# Changing a minibinder against a Bacillales restriction endonuclease

The target is a restriction endonuclease from Bacillales.

Target sequence: MKLFTYNHHLGAQAIPDNVLQPLIESSETIQFKIKKGCAPSLRETIKRQIQLQGWSEEIKVDKSNKITITSMKDNVGLCLQTGNVGRFYADMLKLQTLYLNGKIDSGIVIIPTNNAAKIMGGNLANYERFIRELDLYKKIITIPIHVIGIEE

Starting binder: SLSSFENEEDGAFLRATAQFLRGFGFGPLSDDQIRDTADFLREAFANEDDDFFEELAEAKDRLR

In silico complex, binder last:
């Protein structure tokens, strides 16, 4: 798939190369047809790929056990965002919470580009909006984040 | 203050919530207001309440 990257608080520098580089390379190798209603298939494809690299199952954010992020590896939290607009605010809060608790040192968010999100259908979260919102919250969301926009 | 909730087990989520609310332009909130908001957000996130998320994104667009 085509990748677009953005660094929030120098995100890539905060991620070990042996965690980030395999993720980038495997994501570039994925051949996936972006089409209406593909979000569940896209999510499943990416989750399987990262599990092969030793990324965990879902991680609880706090003791309520009600909220989770997609995965974690080596103190790097990962959110795969294929859902509705505004869900990326939850990703910000979840990653920031884990960071303030010392559970993670950095985050990764994988999210469709605006072009991909429009094809997938519905009112989906997108890369271009997410990086703009992160910049507005720069002084508040202090965790280093590497954002990966994906499209066909 | 970010020192609020330091001794609480879920204090990081409460602090993150308080910081996030300031980014929406809310003034100083009481600790009880922050707890009530955090409880609401926790439920909205757990239930994947897309109507809430869409309203949140629309409200943010209006604050620009």
């Amino acid at each position: 798939m085509k990748l677009f990257t953005y660094n929030h608080h120098l995100g890539a520098q905060a991620i070990p190369d042996n965690v980030l580089q395999p993720l980038i390379e495997s994501s570039e190798t994925i051949q996936f047809k972006i089409k209406k209603g593909c979000a569940p298939s896209l999510r499943e494809t990416i989750k399987r790929q990262i599990q092969l690299q030793g990324w965990s199952e879902e991680i609880k954010v706090d003791k309520s056990n009600k909220i989770t992020i997609t995965s974690m590896k080596d103190n790097v939290g990962l959110c795969l965002q294929t859902g509705n607009v505004g869900r990326f605010y939850a990703d910000m809060l979840k990653l920031q919470t884990l960071y303030l608790n010392g559970k993670i040192d950095s985050g990764i968010v994988i999210i469709p580009t605006n072009n991909a999100a429009k094809i997938m259908g519905g009112n989906l979260a997108n890369y271009e909006r997410f990086i703009r919102e992160l910049d507005l919250y720069k002084k508040i969301i202090t965790i280093p984040i590497h954002v990966i926009g994906i499209e066909e | 203050s970010l020192s609020s909730f330091e001794n609480e087990e879920d204090g990081a989520f409460l602090r993150a919530t308080a910081q996030f609310l300031r980014g929406f332009g809310f003034g100083p909130l009481s600790d009880d207001q922050i707890r009530d908001t955090a409880d609401f957000l926790r439920e909205a996130f757990a239930n994947e309440d897309d109507d809430f998320f869409e309203e949140l994104a629309e409200a943010k667009d209006r604050l620009r």

All structures, and all verdicts on whether a change helps, harms or preserves binding, are computed rather than measured.

## Candidate 1: F13V/R42E/E48F

Binder F13 rests against target I67 and T97, while binder R42 and E48 form salt bridges with target D62 and R87, respectively. Predicted binding is greatly reduced, so the starting design remains the parent sequence. No reliable complex emerges. Shrinking a hydrophobic side chain, reversing one charge and removing another could each contribute.

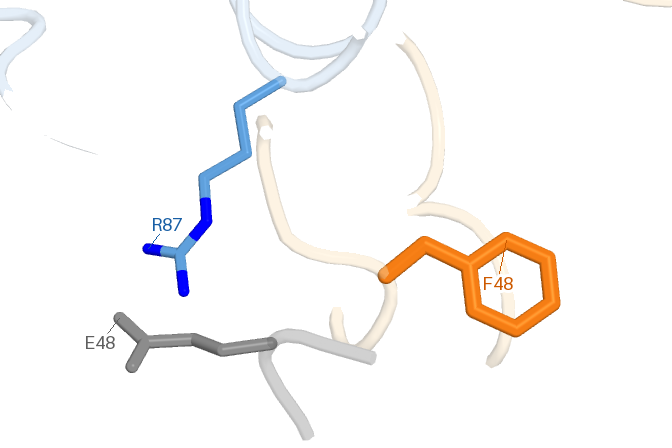
E48F overlaid on the parent's pose near target R87, with the old side chain gray, the new one orange and the target residue blue. These views use one predicted model apiece and draw its polar contacts as dashes; some don't hold up in repeat predictions, and the text doesn't count them.

## Candidate 2: A12G/R64E

Binder A12 touches target T97, L100 and N101. The binder's terminal R64 pairs with target E133 but lies near the positive R129 and R132. The changes are expected to enhance affinity, and this becomes the parent sequence.

Target N101 now hydrogen-bonds with the binder's G12 backbone and with binder D10, which also reaches target D62 and K63. Glycine may let helix 1 settle closer. E64 may relieve repulsion from the arginines, though it sits near the negative E133.

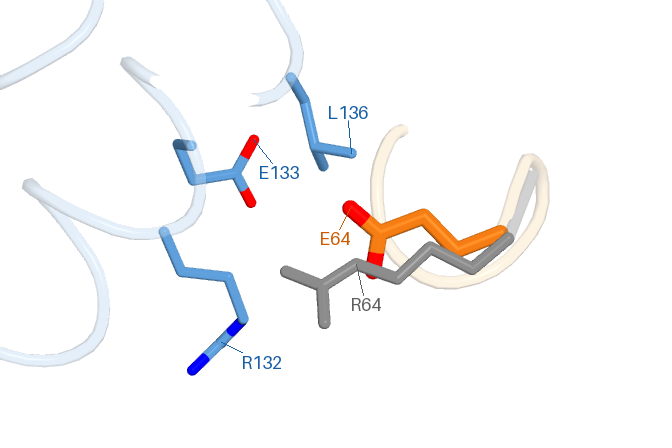
R64E beside target R132, E133 and L136.

## Candidate 3: F24M/F53D/E64S

Binder F24 contacts target Y137, F53 in helix 3 covers target G86, R87 and A90, and E64 neighbors target E133. The calculation strongly disfavors this candidate and cannot place it with confidence. A plausible cause is the cost of putting a water-seeking carboxylate where an aromatic ring packs.

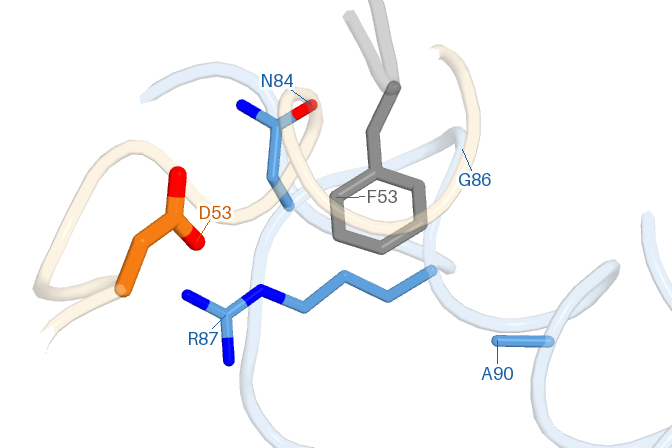
F53D overlaid on the parent's pose, with target N84, G86, R87 and A90.

## Candidate 4: G11S/Q19D

In binder helix 1, G11 grazes target N101, and Q19 brushes target Q96, L100 and I140. Predicted binding is improved, and both changes are kept. The S11 backbone hydrogen-bonds to N101, while D19 only skims I140. Serine, being less flexible than glycine, may steady the start of the helix.

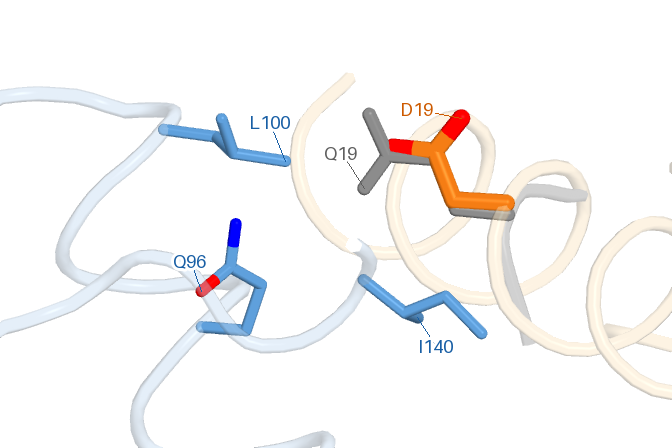
Q19D with target Q96, L100 and I140.

## Candidate 5: D19G/F53D/E64R

Binder D19 lightly touches target I140, F53 lies on target G86, R87 and A90, and E64 grazes target R132 and L136. This set is expected to reduce affinity and is dropped.

D53 scarcely reaches the target, and binder E48 and D50 lose their salt bridges to target R87. New backbone hydrogen bonds from binder F45 and N47 to R87 apparently do not compensate. The F53 ring may help organize this region.

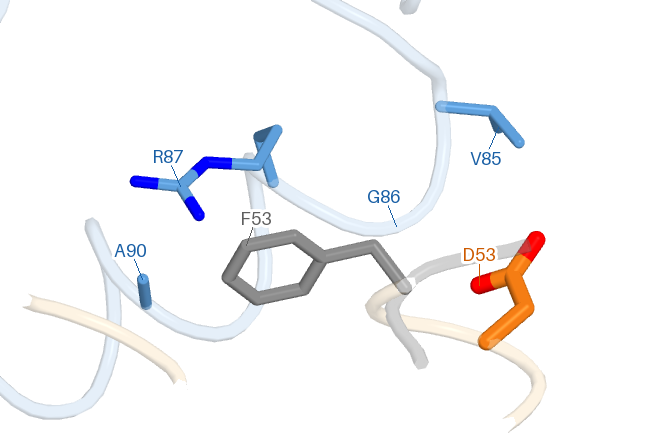
F53D near target V85, G86, R87 and A90.

## Candidate 6: G23A/T37I/K60R

Binder G23 just reaches target I140, T37 has no lasting target contact, and K60 lies along target Y89, E133 and Y137. The calculation favors the trio, which joins the parent sequence.

A23 now packs against Y137, and R60 hydrogen-bonds to that tyrosine while still touching Y89. Binder D19 also settles onto I140. Alanine probably offers both helix stability and a small nonpolar contact. I37 stays off the interface.

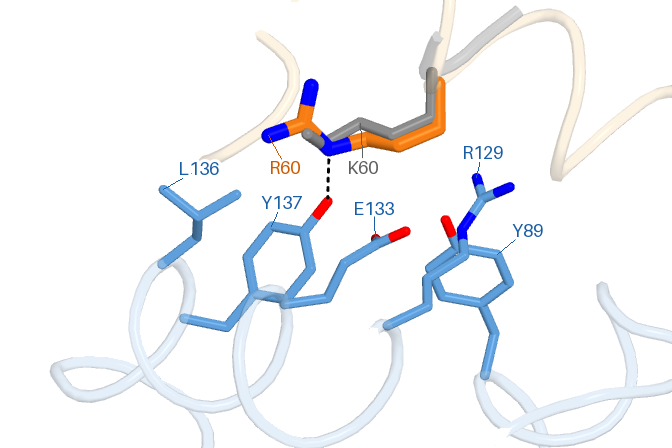
K60R among target Y89, R129, E133, L136 and Y137.

## Candidate 7: F13H/A23N/F45Q

Binder F13 contacts target I67 and T97, A23 meets target Y137, and F45 in helix 2 nestles among target I67, A90, L93 and K94. Predicted binding falls sharply, and the parent sequence stands. No dependable pose is found. All three replacements are more polar, so burying them likely costs more and returns less.

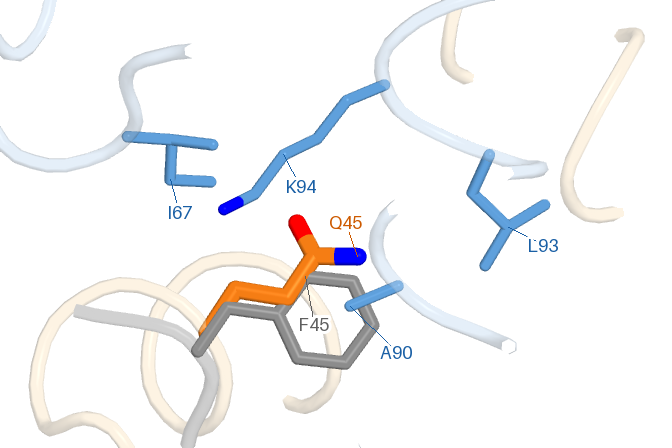
F45Q with target I67, A90, L93 and K94.

## Candidate 8: T17D/F53W/A57D

Binder T17 brushes target L93, and F53 covers target G86, R87 and A90. Binder A57 touches target V85, and its backbone hydrogen-bonds to target R129. The candidate is heavily disfavored by the calculation and discarded. Without a trustworthy complex, the cause is uncertain: a charge beside L93 or an oversized ring at 53 could be responsible.

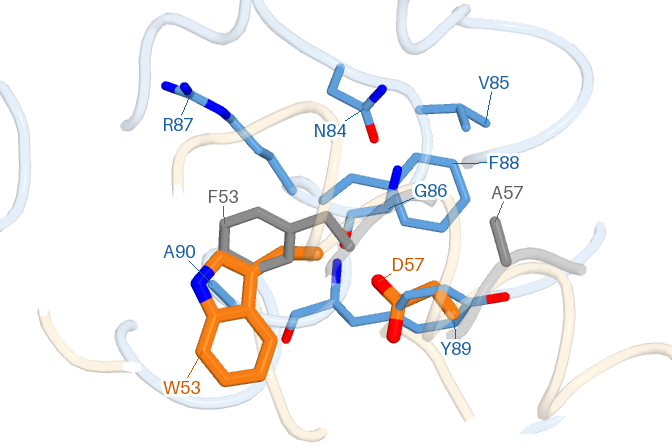
F53W/A57D overlaid on the parent's pose along target N84 through A90.

## Candidate 9: E48D/E54D/D61S

Binder E48 and D61 form salt bridges with target R87 and R129, respectively, and E54 touches target N84. Predicted binding is essentially unchanged, so the parent sequence stays. D48 keeps its bridge, D54 hydrogen-bonds to N84, and S61 hardly reaches R129. Either the R129 bridge matters little or its loss is offset.

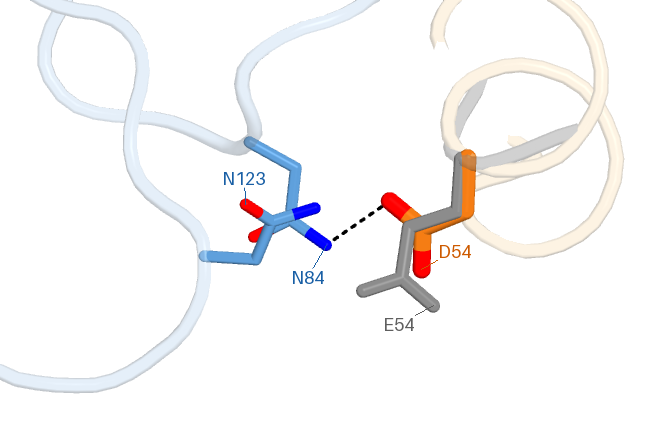
E54D near target N84 and N123.

## Candidate 10: A16R/L41E/D50G

Binder A16 sits against target Q96, L41 grazes target L93, and D50 touches target N84 while pairing with target R87. These changes are expected to reduce affinity greatly and are not kept. The binder finds no convincing placement. Arginine may crowd the interface, glutamate may disturb hydrophobic packing, and glycine cannot form the salt bridge.

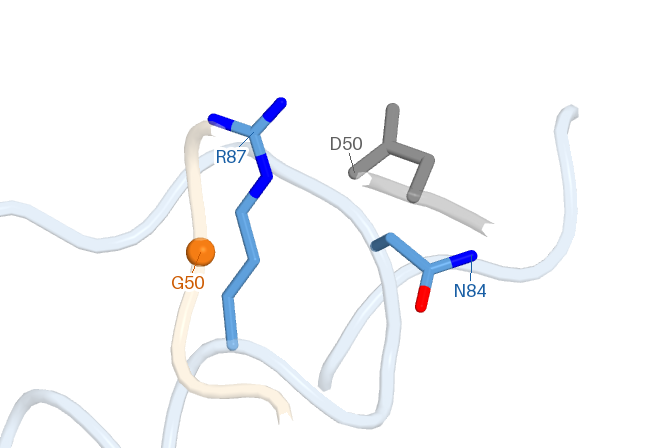
D50G overlaid on the parent's pose, with target N84 and R87.

## Candidate 11: F20W/A46Y

Binder F20 occupies a hydrophobic patch made of target Y89, L93, Y137 and I140, while A46 touches target K66. The calculation shows no clear preference, and the parent sequence is retained. Both larger residues keep the same partners, but binder F24 loses contact with Y137. These sites seem to accommodate extra bulk without a net reward.

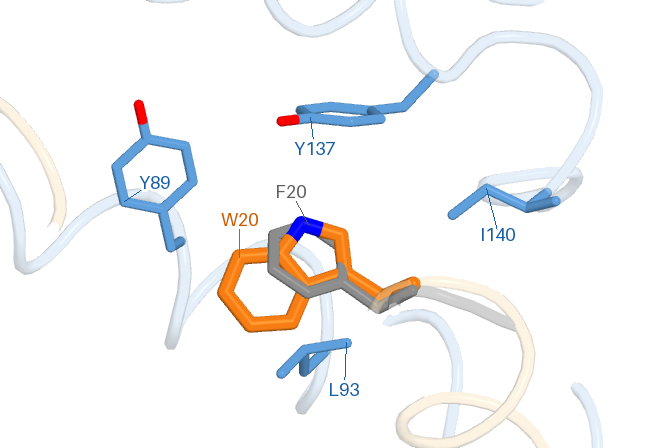
F20W against target Y89, L93, Y137 and I140.

## Candidate 12: S11H/F13L/A57S

The backbones of binder S11, F13 and A57 hydrogen-bond to target N101, T97 and R129, respectively. F13 also packs against target I67 and T97, and A57 against target V85. Predicted binding is much reduced, and the changes are dropped.

H11 bonds to target L100 and N101, but L13 makes only glancing contacts and S57 leaves V85. Binder D10 loses its hydrogen bonds to the target. Leucine may be too small to replace the ring, although its effect is not isolated.

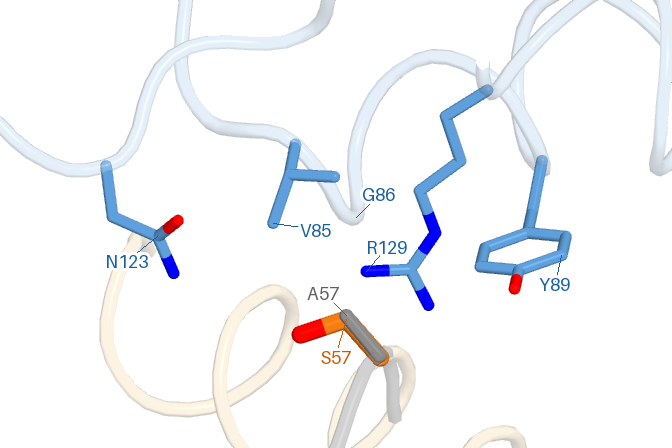
A57S with target V85, G86, Y89, N123 and R129.

## Candidate 13: D51N/A57E/A59L

Of these residues in binder helix 3, only A57 steadily contacts the target, at V85 and R129. Favored by the calculation, this candidate becomes the parent sequence.

None of the new residues holds a target contact, so direct interactions do not explain the gain. Helix 3 may shift, since binder F52 now meets target G86 and Y89, and binder D50 hydrogen-bonds to target N84. Meanwhile, binder F24, F45 and F53 give up some packing.

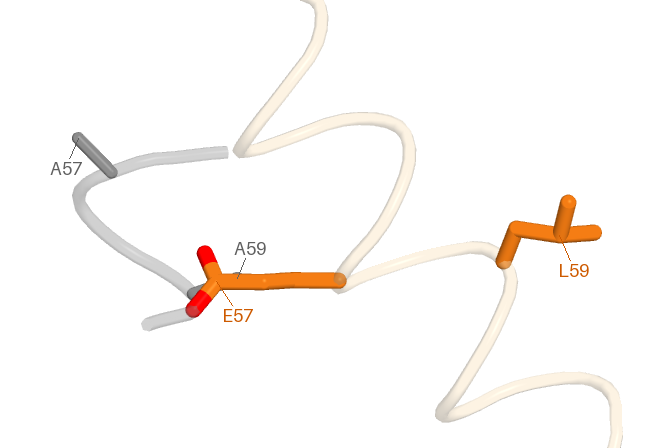
A57E/A59L with the old binder overlaid on the new pose and no target residue near enough to draw.

## Candidate 14: D19A/F53D

Binder D19 rests on target I140, and F53 now lies against target Y89. The pair is expected to reduce affinity sharply and is set aside. A19 still meets I140, but D53 has no stable target partner, and binder E48 loses its bridge to target R87. As in candidate 5, losing the ring is the likelier cause.

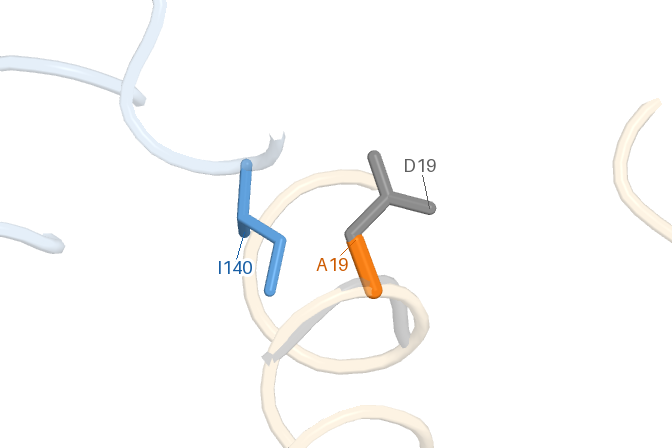
D19A beside target I140.

## Candidate 15: A16F/A23N/E43D

Binder A16 and A23 touch target Q96 and Y137, respectively, and E43 forms a salt bridge with target K66. Predicted binding drops steeply, leaving the parent sequence in place. No credible complex results. Together with candidate 10, this suggests little room at position 16, though A23N has also appeared in another disfavored set.

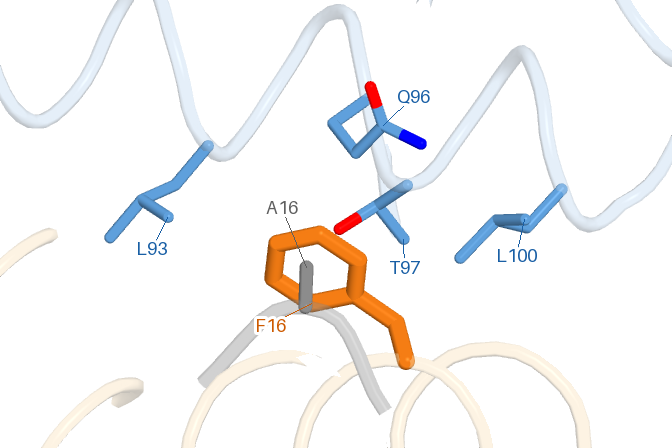
A16F among target L93, Q96, T97 and L100.

## Candidate 16: A23Y/E43Q

Binder A23 contacts target Y137, and E43 pairs with target K66. Expected affinity is about the same, and neither change is carried forward. Y23 spreads across target Y137, K139 and I140, whereas the neutral Q43 loses the salt bridge. The effects may cancel, or both may be small.

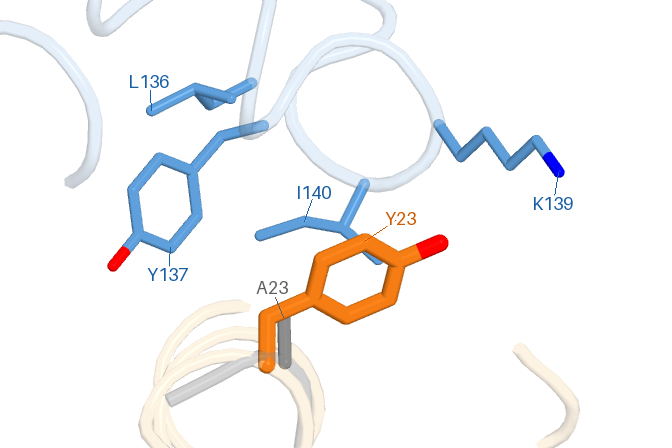
A23Y with target L136, Y137, K139 and I140.

## Candidate 17: D19W/F20I/E48D

Binder D19 touches target I140, F20 spans target Y89, L93, Y137 and I140, and E48 pairs with target R87. The calculation strongly disfavors the combination.

W19 retains I140, and D48 keeps the salt bridge but lacks E48's backbone hydrogen bond to R87. I20 no longer reaches Y89 or I140. A shorter, branched side chain probably cannot cover this patch as a ring does.

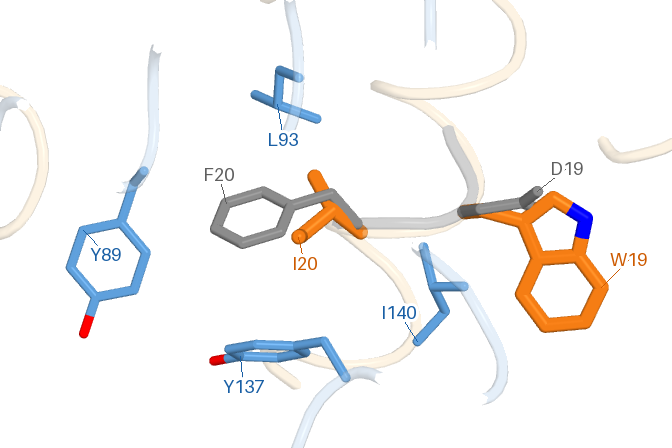
F20I/D19W against target Y89, L93, Y137 and I140.

## The resulting design

Candidate 13 is the best overall, with predicted binding far better than the starting binder's. It carries G11S/A12G/Q19D/G23A/T37I/D51N/A57E/A59L/K60R/R64E.

Final sequence: SLSSFENEEDSGFLRATADFLRAFGFGPLSDDQIRDIADFLREAFANEDDNFFEELEELRDRLE

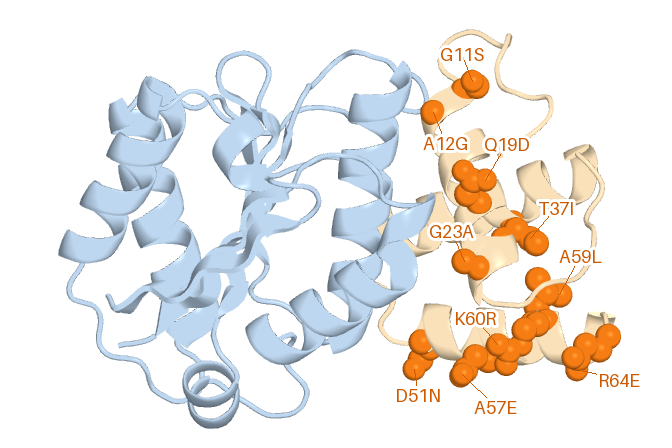
The final complex, with the target pale blue, the binder pale orange and side chains that differ from the start as orange spheres.

## What this target wants from a binder

The predictions favor an aromatic core on the binder: F13 against target I67 and T97, F20 across target Y89, L93, Y137 and I140, F45 on target A90 and L93, and F52 and F53 beside target Y89. Small residues suit binder positions 12 and 16, while position 23 accepts alanine or tyrosine.

Around that core, the favored designs match charges, with binder E48 and D50 facing target R87, R42 facing target D62, and E43, which seems more dispensable, facing target K66. Binder positions 10 to 12 supply hydrogen bonds to target N101.

The predictions argue against shrinking F13 or F20, putting polar residues at binder positions 45 or 53, and adding bulk at 16 or asparagine at 23. Because every candidate combines changes, these preferences for single positions remain inferences.